Designing a minibinder against a bacterial amidase

The target is a bacterial N-acetylmuramoyl-L-alanine amidase, an enzyme that cleaves cell-wall peptidoglycan. All structures and binding outcomes here are computer predictions, not measurements.

Target sequence: MIIDKRLIKYNYQNRQGNLIKYIVVHDTANTNISADAINHYRYFAGGNRKASAHYFVDDKRIVEIIEDAYASWHCGDGRGKYGITNNNSIGVEICVNSDGNYKKAVENTLSLVRELMKTYKVPIKNVVRHFDASRKICPRSMSENNWAKWWEFKAKL

Starting binder: QDPDEFLEKIEKLIKNEDDKERFEAFKENLKEAKSKEDMKEIIQFYFSMNVDELDEKLKKKLRKKALKLFLKNFDEYRGR

The predicted pose of the binder on its target:
């Protein structure tokens, strides 16, 4: 597994002494042609968006844009209502561009999440959806039929 | 409808504090857009990733309208 580091200068913060406790899985909800991991890197590198993630994953690449030691702005509700916050988690975004192989993007995401779980000693119960952090329907690509694809994803970790 | 009226409509639909912060950043990004291509990306990414509370059907309608309005009014709106 190769991680393509393209670190940005916007859209991250100090973790305020919080340890990495969760891995939060999202998808980008952007089905446009060419809306791949490098395209998202360029967007978040280009200015202050008040939003970000650590990793964007497509069928070809795992792109890291914010180092794990910093918090990215991915949870939506940074207030911690469900105990999952920007400061205590890693944000991973699955690209859903229409010209990409979604199944391969999910396979690459599994590889990344397994490595992050090992590195930070995150148990499988703390690999969660954005939905678990804020109740946004995300990752939307896994939400149909009572999150059937999410539970399949977790079973493969 | 003009760009300011459109933005006021979106502002009234957003109640979550994180979405409000992202909306303010979106408005600043539009003013700072360097080209029509940059403005297209700002709009497309905002509606895909940076607003959580709006349903997908409404987001698609608003994105399409925003693309039309802001590209038509690109020179007038940016830099304000």
């Amino acid at each position: 597994m190769i991680i393509d580091k393209r670190l940005i200068k916007y859209n991250y913060q100090n973790r305020q002494g919080n340890l990495i406790k969760y891995i939060v899985v999202h998808d980008t909800a952007n089905t446009n042609i060419s809306a791949d991991a490098i395209n998202h890197y360029r967007y978040f590198a280009g200015g202050n968006r008040k939003a970000s993630a650590h990793y964007f994953v497509d069928d070809k690449r795992i792109v890291e844009i914010i180092e794990d030691a910093y918090a990215s702005w991915h949870c939506g509700d940074g207030r911690g209502k469900y105990g999952i916050t920007n400061n205590n988690s890693i944000g991973v975004e699955i690209c859903v561009n229409s010209d990409g192989n979604y199944k391969k993007a999910v396979e690459n995401t599994l590889s990344l999440v397994r490595e992050l779980m090992k590195t930070y000693k995150v148990p499988i119960k703390n690999v969660v959806r954005h939905f678990d952090a804020s109740r946004k329907i995300c990752p939307r690509s896994m939400s149909e039929n009572n999150w059937a694809k999410w539970w399949e994803f977790k079973a493969k970790l | 409808q003009d760009p300011d009226e459109f933005l006021e409509k979106i502002e009234k639909l957003i109640k979550n504090e994180d979405d409000k912060e992202r909306f303010e950043a979106f408005k600043e990004n539009l003013k700072e857009a360097k080209s029509k291509e940059d403005m297209k990306e700002i709009i497309q990414f905002y509606f895909s990733m940076n607003v959580d509370e709006l349903d997908e059907k409404l987001k698609k309608k608003l994105r399409k309208k925003a693309l039309k309005l802001f590209l038509k009014n690109f020179d007038e709106y940016r830099g304000r």

The 80-residue binder engages mainly through its second and third helices. Helix 2 lies along the target's Asn48–Lys50 and Gly76–Arg79 stretches. On helix 3, Phe45 rests against the target's Asn39, His40 and Tyr43, with Met49 against its Phe44. Binder Asp52 and Glu56 form salt bridges with target Lys136 and Arg140. This design begins as the current lead.

1. Changing arginine 22 to lysine, serine 48 to proline, asparagine 50 to methionine and leucine 58 to glutamate makes the modelled interface deteriorate sharply. No reliable pose emerges. Methionine cannot replicate Asn50's hydrogen bond to target Tyr43, but any of the substitutions could be responsible.

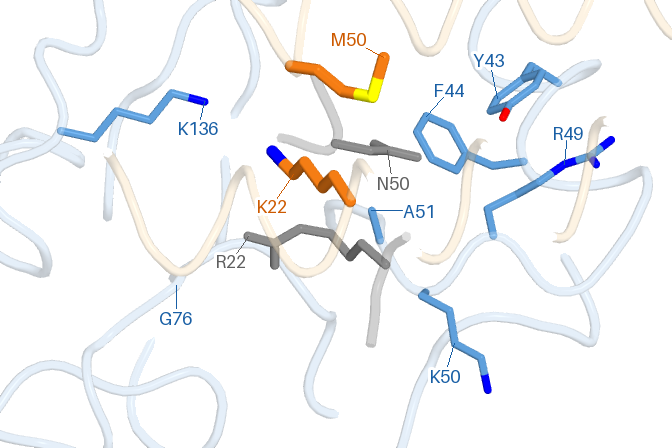
Arginine 22 to lysine and asparagine 50 to methionine near target Tyr43 and Lys50, with old side chains gray, new ones orange and target residues blue. Here and below, any dashes link polar atoms that lie close in one sampled model; a bond that most other predictions lack is treated as absent in the text.

2. This candidate takes asparagine 16 to proline, aspartate 18 to glutamate, arginine 22 to serine and glutamate 56 to lysine, and badly underperforms in silico. The binder shifts, losing its salt bridges to target Arg79 and Arg140 and its hydrogen bonds to target Asn48 and Arg49. Lysine facing Arg140 may bring repulsion.

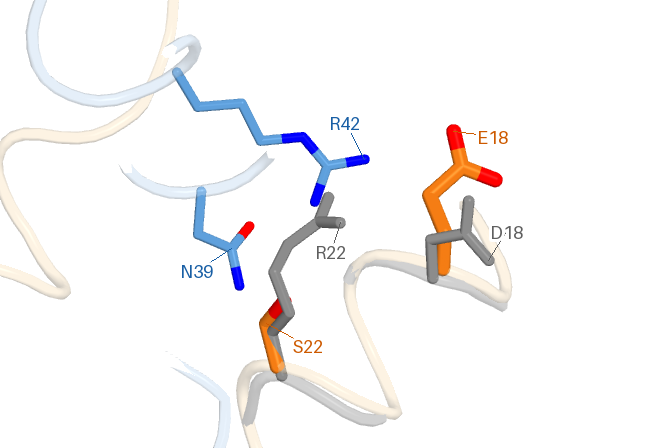
Aspartate 18 to glutamate and arginine 22 to serine near target Asn39 and Arg42, with the old binder overlaid on the new pose.

3. With glutamate 17 to glycine, arginine 22 to asparagine, glutamine 44 to valine and methionine 49 to lysine, predicted affinity falls steeply. The model cannot place the binder confidently. Met49 had nestled against target Thr28, Phe44 and Phe56, a largely nonpolar spot where a charge is probably costly.

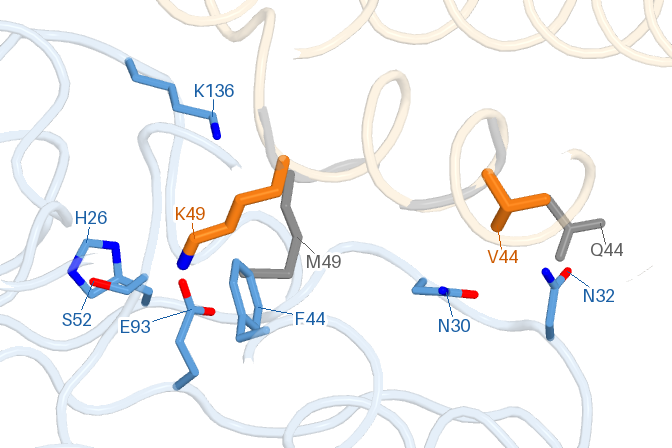
Methionine 49 to lysine and glutamine 44 to valine, overlaid on the earlier pose near target Asn30, Asn32 and Phe44.

4. Glutamate 41 to leucine, together with serine 48 to proline, is predicted to boost binding. Position 41, on helix 3, trades a hydrogen bond to target Asn39 for packing against target Arg42 and Tyr43, whose carbon chain and ring plausibly suit leucine. Proline keeps serine's contact with target Asn30, so it is tolerated here despite candidate 1. Binder Glu21 gains a salt bridge to target Lys50, while Asp18 loses some contacts. Both substitutions enter the current lead, with credit unresolved.

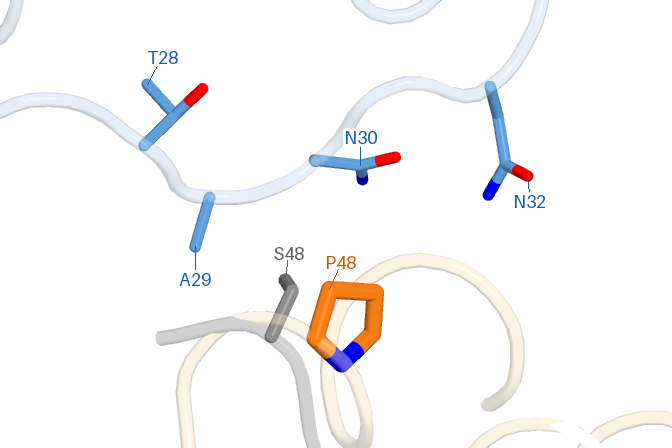
Serine 48 to proline beside target Thr28, Ala29, Asn30 and Asn32.

5. The modelled interface deteriorates severely with leucine 41 to methionine and phenylalanine 45 to isoleucine, leaving no dependable pose. Phe45 had spanned target Ala35, Asn39, His40 and Tyr43. Isoleucine is also hydrophobic but probably cannot cover what a flat ring does.

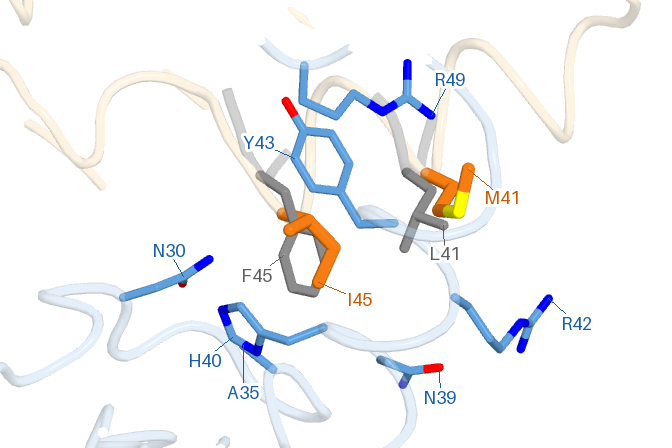
Phenylalanine 45 to isoleucine and leucine 41 to methionine near target Asn39, His40, Arg42 and Tyr43.

6. Asparagine 29 to glutamine, glutamine 44 to serine, glutamate 76 to lysine and glycine 79 to leucine are predicted to diminish binding greatly. The contacts explain little: Gln29 keeps the hydrogen bonds to target Asn48 and Arg49, and binder positions 76 and 79 stay off the interface. Binder Ala25 does lose touch with target Lys50.

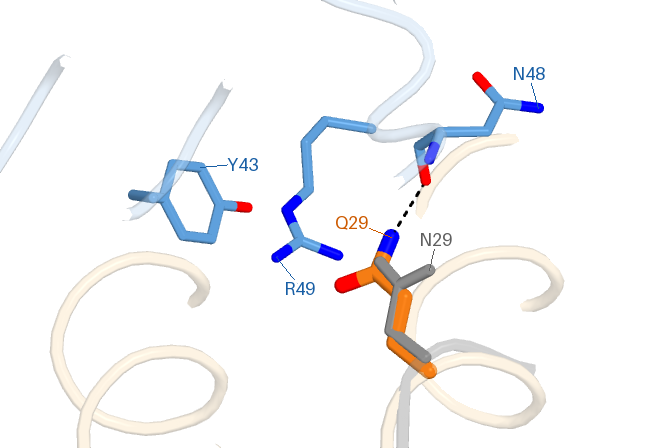
Asparagine 29 to glutamine beside target Asn48 and Arg49.

7. Predicted affinity falls with leucine 41 to isoleucine and aspartate 52 to glutamate. Glu52 preserves the salt bridge to target Lys136, whereas Ile41 keeps target Tyr43 but loses Arg42. Branching closer to the backbone may shorten its reach.

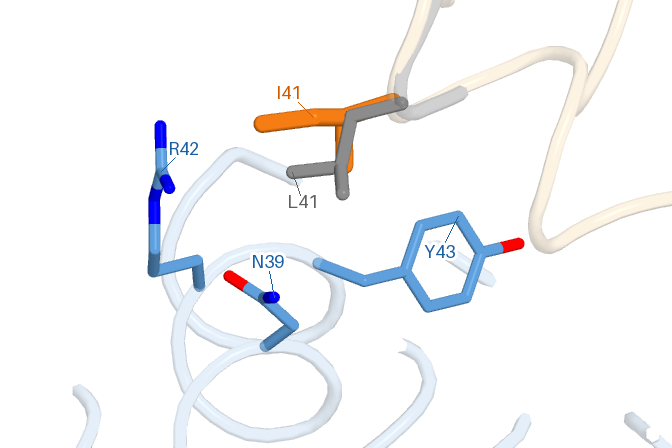
Leucine 41 to isoleucine beside target Arg42 and Tyr43.

8. Combining asparagine 29 to tyrosine, aspartate 38 to glutamate, proline 48 to leucine and glutamate 56 to arginine yields a candidate that heavily underperforms in silico. Its placement is uncertain. Tyrosine may be too bulky to reproduce Asn29's hydrogen bonds to target Asn48 and Arg49, and Arg56 would bring like charge toward target Arg140.

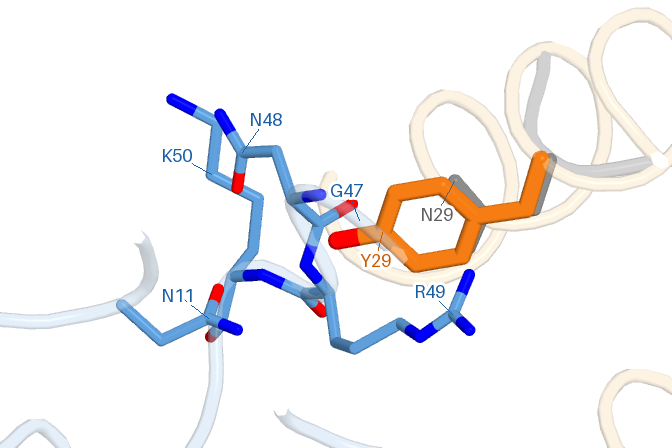
Asparagine 29 to tyrosine, overlaid on the earlier pose near target Asn48, Arg49 and Lys50.

9. After leucine 41 to alanine and glutamate 56 to isoleucine, predicted affinity falls markedly. Alanine only grazes target Tyr43, apparently too small to replace leucine. Position 56 loses its faint contact with target Arg140, and the salt bridge from binder Glu21 to target Lys50 disappears.

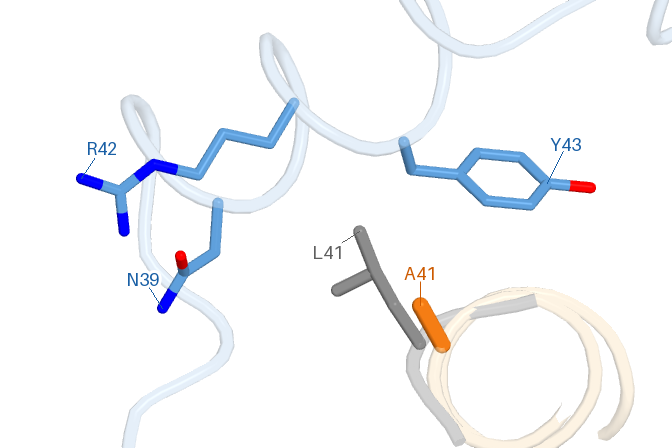
Leucine 41 to alanine near target Arg42 and Tyr43.

10. Glutamate 21 to arginine, phenylalanine 45 to glutamate, proline 48 to phenylalanine and arginine 63 to asparagine make the modelled interface deteriorate greatly. Arg21 forfeits the salt bridge to target Lys50, and Asn63 the hydrogen bond to target Asn32. Glu45 gains hydrogen bonds to target Asn30, Asn39 and His40, but these may not repay removing a ring and stripping water from a charge.

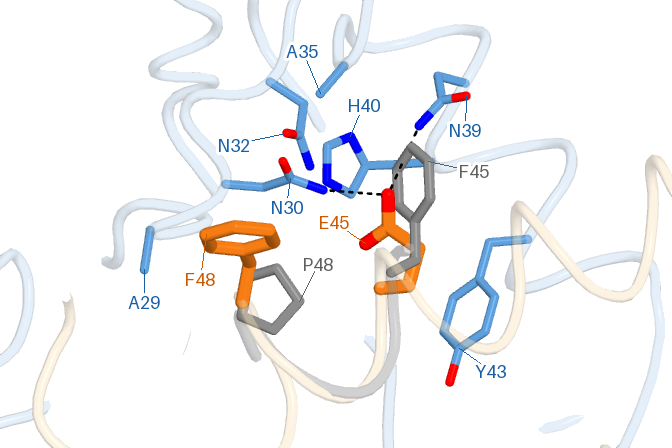
Phenylalanine 45 to glutamate and proline 48 to phenylalanine near target Asn30, Asn39, His40 and Tyr43.

11. A candidate bearing aspartate 38 to glutamate, tyrosine 46 to phenylalanine, proline 48 to phenylalanine and arginine 63 to glutamate underperforms by a wide margin in silico. Glu38 adds a salt bridge to target Arg49, and the other substituted positions keep their partners. However, binder Ala25 and Phe45 lose target Lys50 and Ala35, respectively. The cause remains unclear.

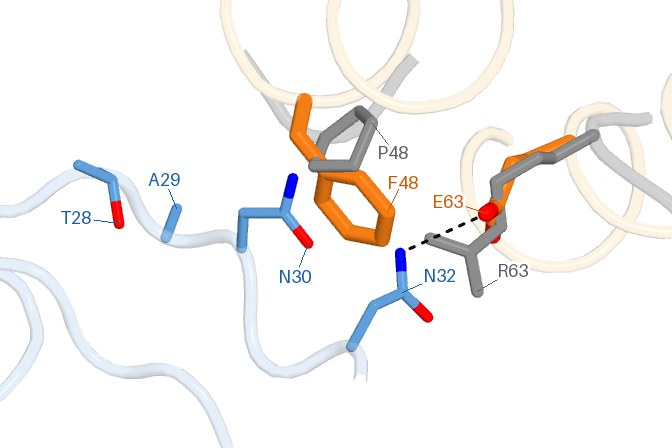
Proline 48 to phenylalanine and arginine 63 to glutamate near target Asn30 and Asn32.

12. Together, glutamate 21 to glutamine, leucine 41 to tyrosine, tyrosine 46 to phenylalanine and aspartate 52 to tryptophan are predicted to diminish binding substantially. Removing the acids breaks the salt bridges to target Lys50 and Lys136, and Tyr41 exchanges target Tyr43 for Asn39. Trp52's added packing against target Gly76 and His130 apparently does not compensate.

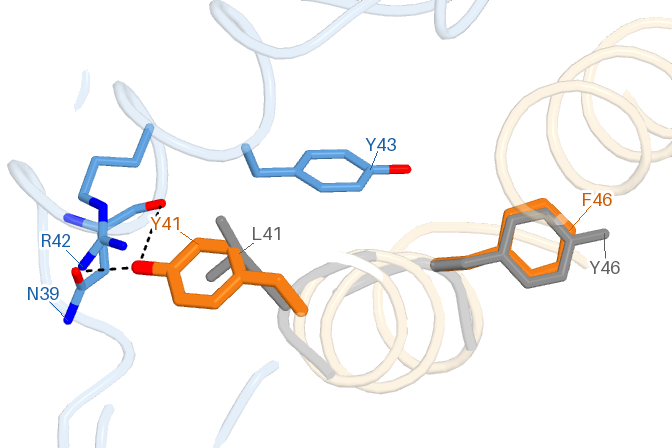
Leucine 41 to tyrosine and tyrosine 46 to phenylalanine near target Asn39, Arg42 and Tyr43.

13. With glutamate 21 to leucine and tyrosine 46 to valine, the modelled interface deteriorates considerably. Val46 sits against target Tyr43, but Leu21 abandons target Lys50, again suggesting that position 21 needs an acid. Binder Met49 also loses target His40 and Phe44, and Asp52 its salt bridge to target Lys136.

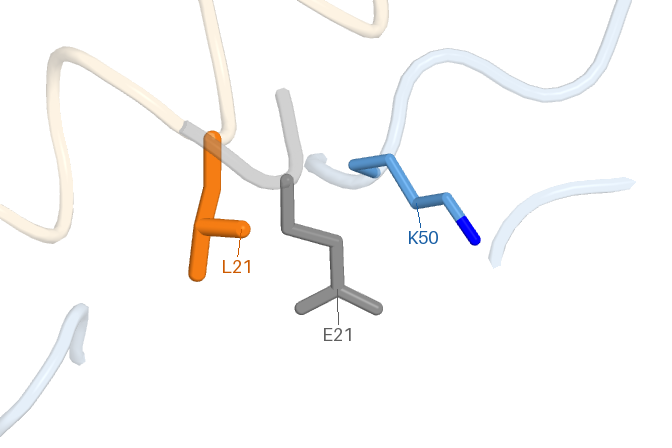
Glutamate 21 to leucine near target Lys50.

14. Methionine 49 to leucine plus asparagine 50 to methionine makes predicted affinity fall sharply. The binder moves, and Leu49 only brushes the target where methionine had pressed against its His40 and Phe44. Met50 makes no lasting contact. Position 49 may need a long, flexible, nonpolar chain.

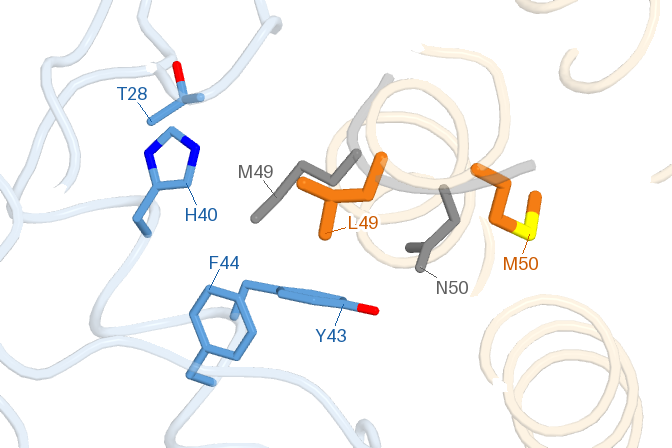
Methionine 49 to leucine and asparagine 50 to methionine near target His40, Tyr43 and Phe44.

15. Changing aspartate 2 to threonine, glutamine 44 to asparagine, valine 51 to leucine and arginine 80 to glutamine gives a candidate that outperforms the current lead in silico. Only Asn44, on helix 3, steadily touches the target, making a backbone hydrogen bond with its Asn30. Binder Asp18 regains its salt bridge to target Arg79, while Arg63 loses its hydrogen bond to target Asn32. No substitution can be credited alone, and all four carry forward.

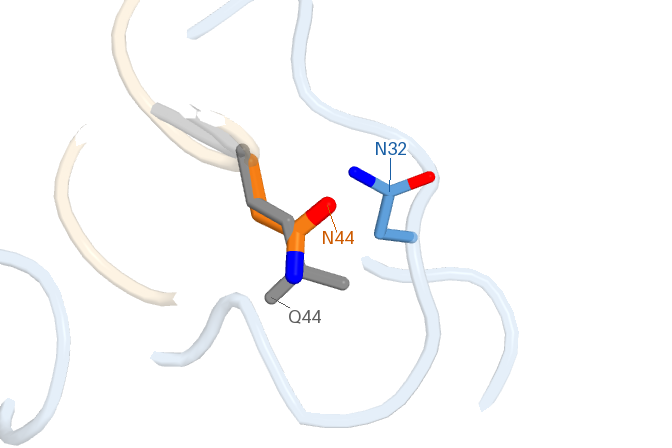
Glutamine 44 to asparagine near target Asn32.

16. Aspartate 18 to methionine, arginine 22 to aspartate, lysine 34 to tyrosine and glutamate 56 to tyrosine are predicted to diminish binding steeply. The salt bridges to target Arg79 and Arg140 vanish, and binder positions 21 and 22 stop leaning on target Lys50. Asp22 might complement that lysine's charge, yet makes no steady contact, perhaps because it is too short.

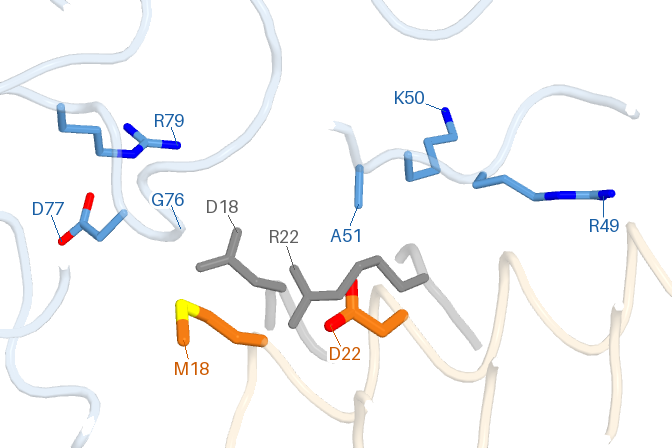
Aspartate 18 to methionine and arginine 22 to aspartate near target Lys50, Gly76 and Arg79.

Candidate 15, which includes the substitutions from candidate 4, is the best design overall. It far outperforms the start in silico, with a confidently modelled interface.

Final binder: QTPDEFLEKIEKLIKNEDDKERFEAFKENLKEAKSKEDMKLIINFYFPMNLDELDEKLKKKLRKKALKLFLKNFDEYRGQ

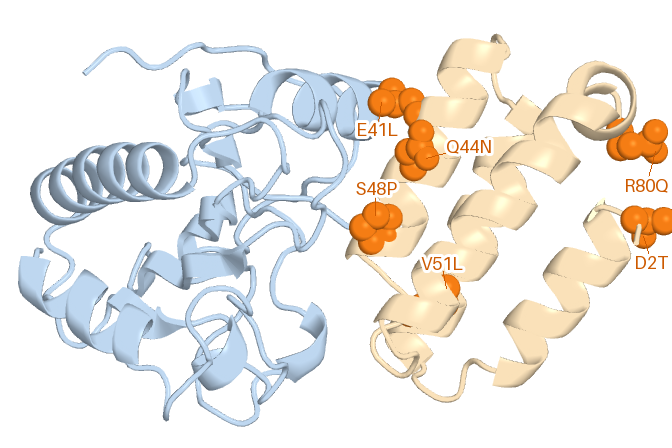
The final complex, with the target pale blue, the binder pale orange and side chains that differ from the start as orange spheres.

No substitution appears alone, so the preferences that follow are inferences. The predictions favor a nonpolar core on the binder's helix 3: leucine at 41 against target Arg42 and Tyr43, an aromatic ring at 45 against target His40 and Tyr43, and methionine at 49 against target Phe44. Binder Asn44 and the compact Pro48 meet target Asn30.

Around this core, they favor acids facing the target's positive charges: Asp18 with Arg79, Glu21 with Lys50, Asp52 with Lys136 and Glu56 with Arg140. On helix 2, the long Arg22 and small Ala25 support target Lys50, while Asn29 hydrogen-bonds to target Asn48 and Arg49.

The predictions argue against neutralizing or reversing those acids, putting charge in the core, adding bulk at binder positions 29 or 48, and assuming that one hydrophobic side chain can stand in for another.